Side-chain replacements in a minibinder against a Lactobacillaceae choline-binding protein

The starting design was a 72-residue minibinder set against strands and loops of a choline-binding protein from Lactobacillaceae. Nothing was tested at the bench: all structures and effects on binding were computed.

Target sequence: MLKGILSKIMISGTLLVGLMSATAFASTWTISQENVSDSGRWSTLGSSNTKTTNDNDASFNGDALPNWKGYNVKLINSKLEARSSKTGLYLDKTSYAGNNSGLVGYGYYADVRSAPSEPNFSNVKLHFSADHK

Starting binder sequence: QEAELKFTKDELKNFNRLLKFLAKKLGVKDAESIKKRYGIDFKNMSGQELVRSNLRVRKLLEAMDDDDDDDQ

Structure prediction before any mutation:
């Protein structure tokens, strides 16, 4: 009885190693807190997300968006170069930015911008992925 | 209620990385020399002043940036 359970645990252990290998390719969400400038200008660089797939879009979901005039977002690299088209950033709703030119294995950032008419700086929180989620 | 403009540890690390990158592009010794040149002081500036300084650095880099390589 107990020895048979141990054998199943060993088989499950092999499966867990396989699952760990599969998760090495799984996409993740990154929570990023960023300061967004006024007047349609860009954010600071927050937390990075590593791209793990060849998906053609990136995923963004706003967690705290203080300014009601709205935000947009795109994927950028650590050198501030665009790696996707832009899309709207919305509270508690996932949006997708296409034309994803990020490379698997590299880290990317969310470039959040205020509305063109926005007079105020803001601190925003979002979760995003360099992959389709 | 007014939003507090605080830099996270990640934001400060990334800002310093941008300062190092700007230093390299301008032929300046290091990020500390850039901070001195532009009056950037992570310890004594308000969050709003830091955001404005970050904007200035990004504008300078955007005007010079033609590098498509991603960092690892």

The binder's N-terminal loop lay against target Q33, N35, T44, F121 and S122. Helix 1 ran along target residues 44 to 47 and reached K79, L80 and Y109, while helix 3 faced N35, S37, W42, T44, L80, D111 and F121. An aspartate-rich tail lay near target K79, E81, R83, Y106 and Y108. Each mutant was made from the best design so far and compared with it.

Mutant 1. R58T replaced a helix 3 arginine that lay against target W42 and L80, hydrogen-bonded to the S43 backbone and formed a salt bridge with D111. When it was introduced, predicted binding was greatly weakened, and the starting design was kept. The mutant could not be placed reliably on the target. Threonine is short and uncharged, so it probably could neither span the hydrophobic surface nor pair with D111.

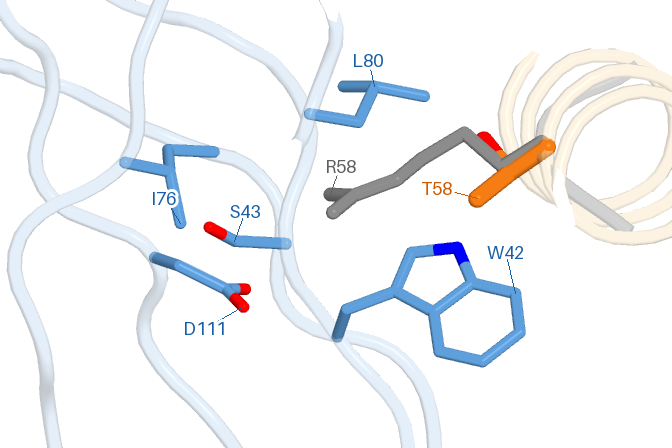
R58T overlaid on the earlier pose near target W42, S43, L80 and D111, with the old side chain gray, the new one orange and target residues blue. Each close-up shows one of several predicted models, with close polar atoms joined by dashes; only those that persist from model to model count as bonds in the text.

Mutant 2. L5H changed a loop leucine resting on target F121 and S122, and K59T changed a helix 3 lysine that grazed W42. The pair seemed to diminish predicted affinity sharply and was dropped. No dependable binding mode emerged. A more polar histidine may suit the F121 ring less well than leucine, although the replacements were not separated.

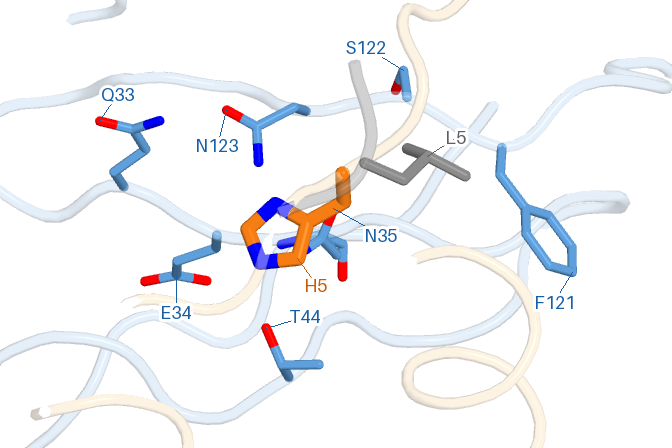
L5H overlaid on the earlier pose near target N35, F121 and S122.

Mutant 3. R58Q altered the arginine that reached target W42, L80 and D111. It came with D68S in the tail, where the aspartate sat near the like charge of target E81 and hydrogen-bonded through its backbone to R83. The combination was predicted to be highly detrimental to binding and was discarded. Its position on the target was uncertain. Glutamine, like threonine, cannot form the D111 salt bridge, but D68S may also have contributed.

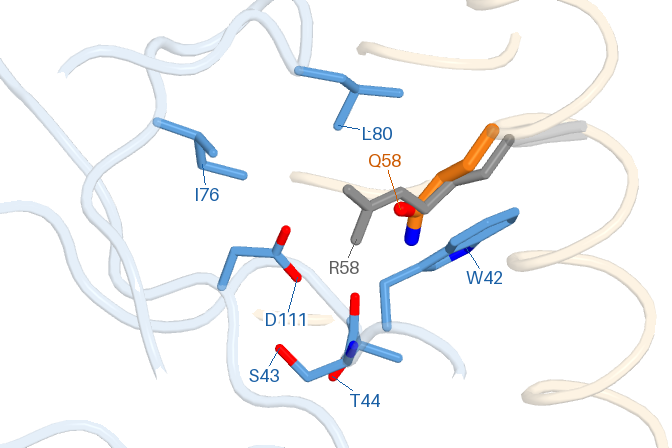
R58Q overlaid on the earlier pose near target W42, S43, L80 and D111.

Mutant 4. L5S replaced the leucine against target F121 and S122, and L18I replaced a helix 1 leucine against L80. With both introduced, the modeled complex was much weaker, and neither was retained. The binder found no well-defined placement. Serine offers little hydrophobic surface, and isoleucine branches closer to the backbone than leucine, so either could have spoiled a nonpolar contact.

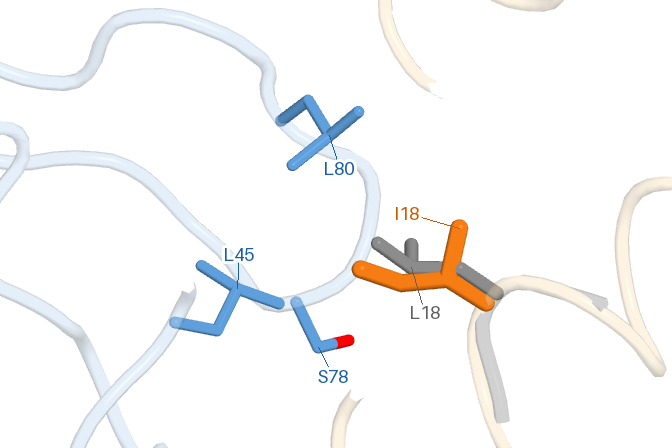
L18I overlaid on the earlier pose near target L45, S78 and L80.

Mutant 5. N14V replaced a helix 1 asparagine that hydrogen-bonded to the backbone of target L45 and G46 and touched L45 and Y109. Modeling suggested that it loosened binding severely, and N14 was kept. No trustworthy complex was obtained. Valine has no polar side-chain atoms and probably left this stretch of target backbone without a partner.

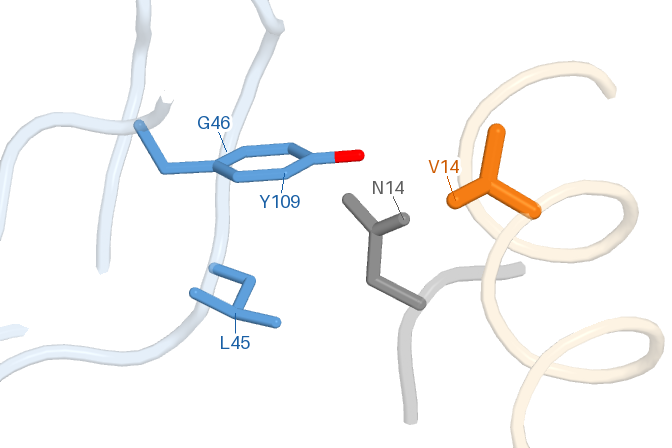
N14V overlaid on the earlier pose near target L45, G46 and Y109.

Mutant 6. F7W enlarged a loop aromatic residue that lay against target N35 and T44. When it was introduced, predicted binding was greatly improved, and this mutant became the best design so far. W7 kept the contact with T44 but not with N35, and the backbone of binder K6 gained a hydrogen bond to target N123. Binder N54, L55 and L61 eased away from target T44, W42 and L80, respectively, while binder R58 came near the like charge of target K74. The larger ring may have seated the loop better, but these contacts do not fully explain so large a gain.

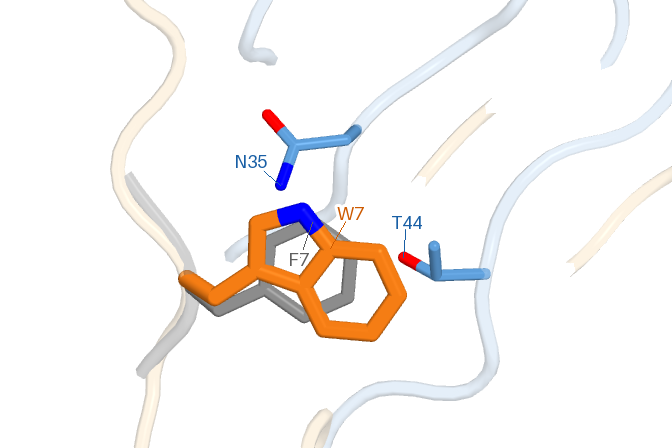
F7W beside target N35 and T44.

Mutant 7. E11K reversed the charge of a helix 1 glutamate that hydrogen-bonded to target N35, including its backbone, and to T44, against which it also lay. It seemed to diminish predicted affinity markedly and was not carried forward. The model could not settle on a bound arrangement. Lysine donates hydrogen bonds where glutamate accepts them, so it probably could not serve the same partners.

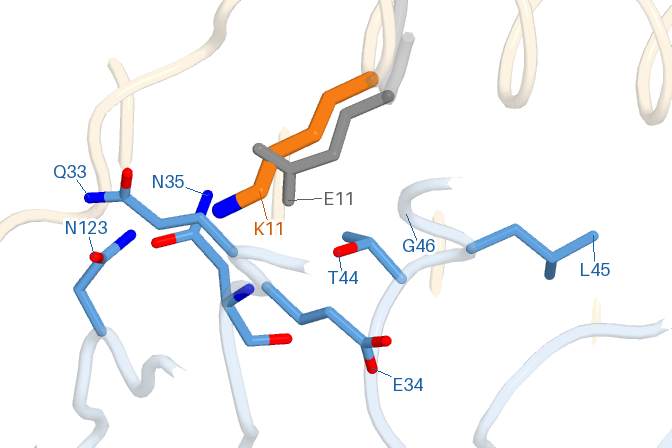
E11K overlaid on the earlier pose near target E34, N35 and T44.

Mutant 8. N54V changed a helix 3 asparagine that now only brushed target S43 and T44. It was predicted to be strongly detrimental to binding and was set aside. The mutant had no reliable placement, which the loss of such light contacts does not readily explain. A nonpolar, beta-branched residue may be unsuited to this helical position beside two hydroxyl-bearing target residues.

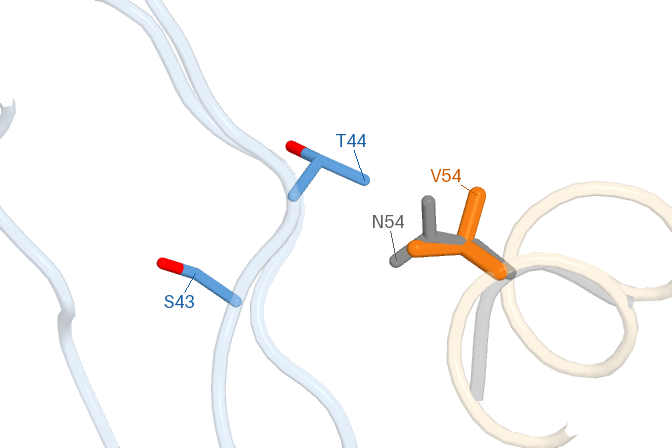
N54V overlaid on the earlier pose near target S43 and T44.

Mutant 9. E11I replaced the glutamate bonded to target N35 and T44. D68I replaced a tail aspartate that, in the best design so far, lay against target K79, formed a salt bridge with it and made a backbone hydrogen bond to E81. With both introduced, the computed complex was far weaker, and the pair was dropped. No convincing binding mode remained. Each isoleucine removed a carboxylate with polar partners, so either could have been responsible.

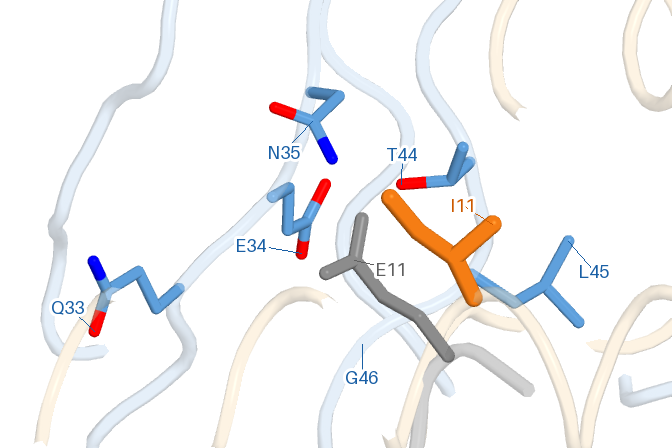
E11I overlaid on the earlier pose near target E34, N35 and T44.

Mutant 10. L5W enlarged the leucine that now touched target N35, F121 and S122. R58L replaced the arginine that lay near target K74 and engaged W42, S43, L80 and D111. Modeling suggested that the pair loosened binding greatly, and it was not kept. The complex was poorly defined. Leucine preserves hydrophobic character but cannot pair with D111, consistent with the other position 58 mutants; tryptophan may also have crowded the loop.

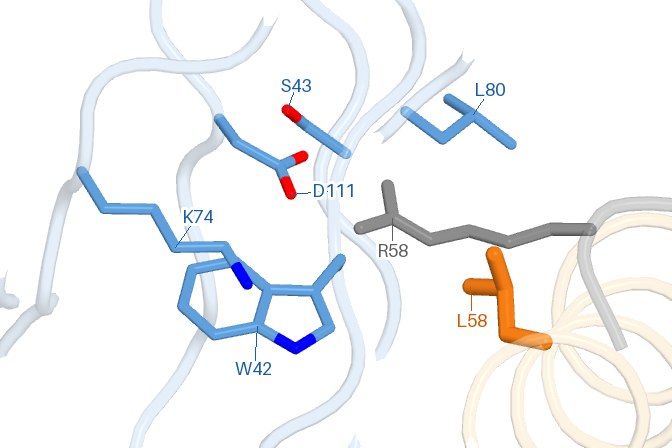
R58L overlaid on the earlier pose near target W42, K74, L80 and D111.

Mutant 11. L18F replaced the helix 1 leucine that now lay against target L45 and L80. When it was introduced, predicted binding was severely weakened, and L18 stayed. The binder could not be positioned with confidence. Together with the mutant carrying L18I, this suggested that the site depends on leucine's shape as well as its hydrophobicity.

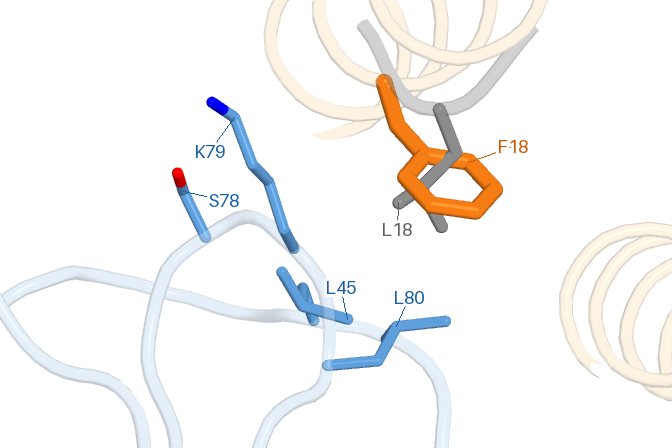
L18F overlaid on the earlier pose near target L45, K79 and L80.

Mutant 12. E11R replaced the glutamate bonded to target N35 and T44, and D68Y replaced the aspartate paired with K79. Together they seemed to diminish predicted affinity steeply and were discarded. No dependable placement was found. Like lysine and isoleucine, arginine cannot stand in for a hydrogen-bond acceptor at position 11, though losing the K79 salt bridge may also have mattered.

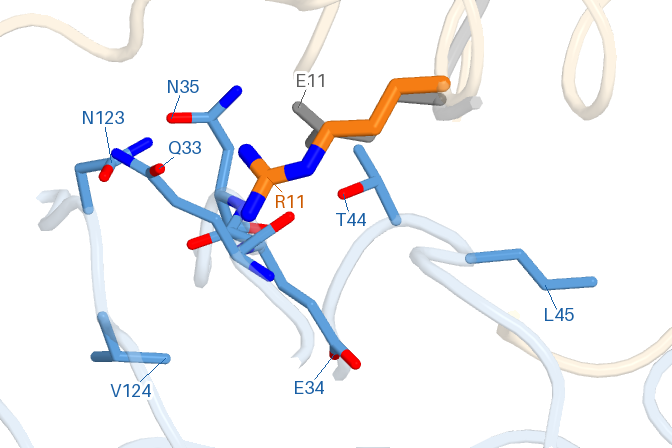
E11R overlaid on the earlier pose near target E34, N35 and T44.

Mutant 13. F21Y added a hydroxyl to the helix 1 ring lying against target K79, and N54H replaced the asparagine that brushed S43 and T44. The pair was predicted to be beneficial for binding, and this mutant became the best design so far. Y21 stayed against K79, and H54 made fuller contact with T44. Binder R17 traded its hydrogen bond to target Y109 for one to the S78 backbone, and binder R58 lost its bond to the S43 backbone. Binder D71 gained a hydrogen bond to target N77 but approached the like charge of E81. Unlike valine, histidine may add contact while remaining polar, but neither replacement could be credited alone.

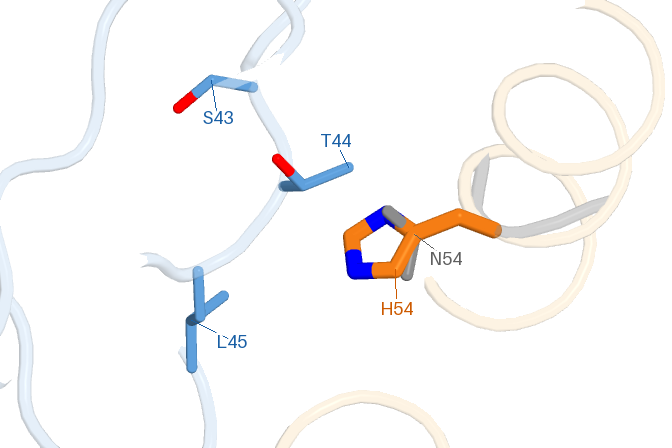
N54H beside target S43, T44 and L45.

Mutant 14. L5H changed the leucine against target N35, F121 and S122, and L61V shortened a helix 3 leucine that grazed L80. With both introduced, the modeled complex was much weaker, and they were dropped. The binder shifted, and neither new residue held a consistent target contact. Binder K6 lost its backbone bonds to target N35 and N123, and binder T8 left Q33. This suggested that L5 helps anchor the loop, although it was never replaced alone.

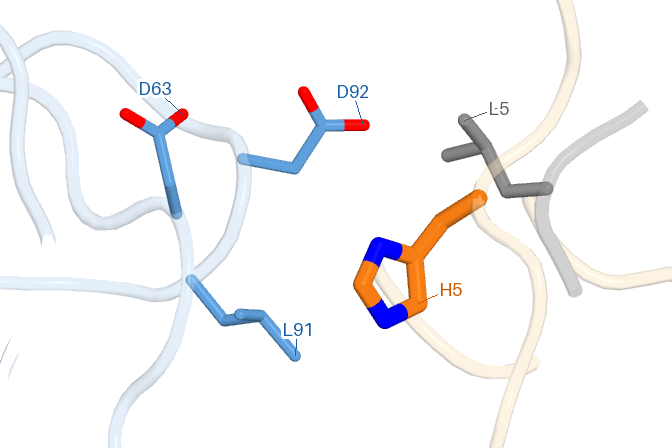
L5H, with the old binder overlaid on the new pose, near target D63, L91 and D92.

Mutant 15. K13A replaced a helix 1 lysine with no persistent target contact, and D70S replaced a tail aspartate that now only skimmed target N77 and K79. Modeling suggested that the pair did not appreciably change binding, and it was not adopted. A13 also stayed clear of the target, while S70 made a backbone hydrogen bond to K79. Neither original side chain appeared to contribute much.

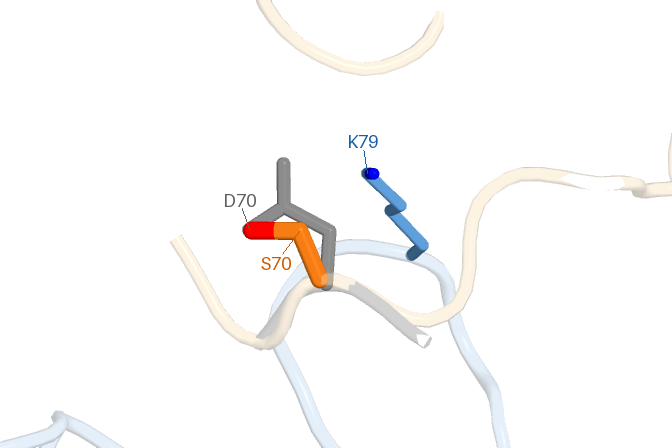
D70S beside target K79.

Mutant 16. D70N removed the charge from the same aspartate near target N77 and K79. When it was introduced, predicted binding was essentially unchanged, and D70 was retained. N70 made only glancing contact with K79. As with serine, the result suggested that this position did not need a negative charge.

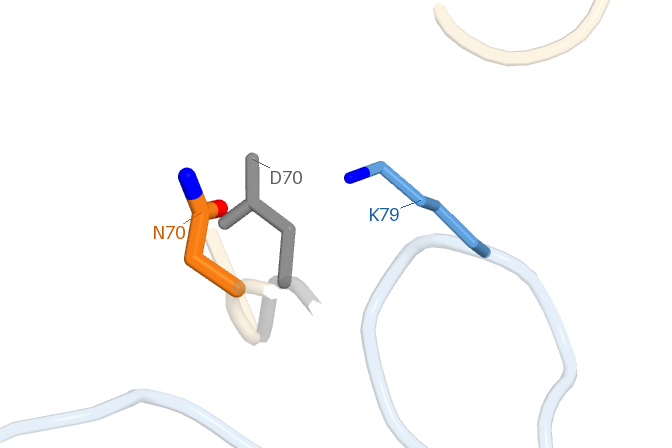
D70N beside target K79.

Mutant 17. E2N replaced an N-terminal loop glutamate that had no lasting contact with the target. It seemed to leave predicted affinity intact and was not carried forward. N2 likewise made no stable contact, which probably explains the neutral result. Elsewhere, binder L18 gained contact with target L45, and binder R17 lay less closely against S78.

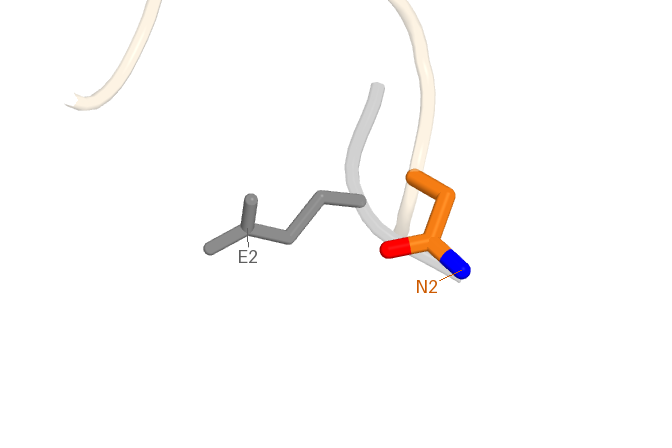
E2N, with no target residue close enough to be drawn.

The best design overall was mutant 13, carrying F7W, F21Y and N54H. It was predicted to bind far better than the starting design, and its interface was modeled with confidence.

Final binder sequence: QEAELKWTKDELKNFNRLLKYLAKKLGVKDAESIKKRYGIDFKNMSGQELVRSHLRVRKLLEAMDDDDDDDQ

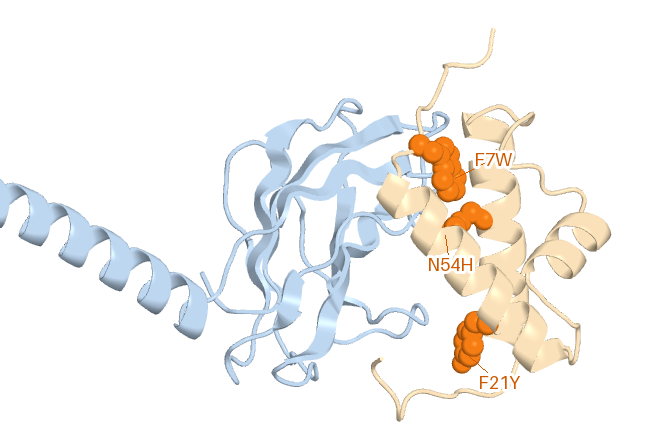
The final complex, with the target pale blue, the binder pale orange and side chains that differ from the start shown as orange spheres.

Overall, the predictions favored a binder that satisfied the polar groups around target N35 and residues 44 to 46, with well-fitted hydrophobic contacts on either side. They favored glutamate at binder position 11 for target N35 and T44, asparagine at 14 for the L45 and G46 backbone, and arginine at 58 to cross W42 and L80 and pair with D111. Leucine was preferred at 18 against target L80 and, on evidence from double mutants only, at 5 against F121. Tryptophan at 7 against target T44 gave the largest predicted gain, while tyrosine at 21 against K79 and histidine at 54 against T44 were favored as a pair. Positions 2, 13 and 70 tolerated the replacements tried. The predictions argued against a positive or nonpolar residue at 11, a shorter uncharged residue at 58, valine at 14 or 54, and a bulky ring at 18.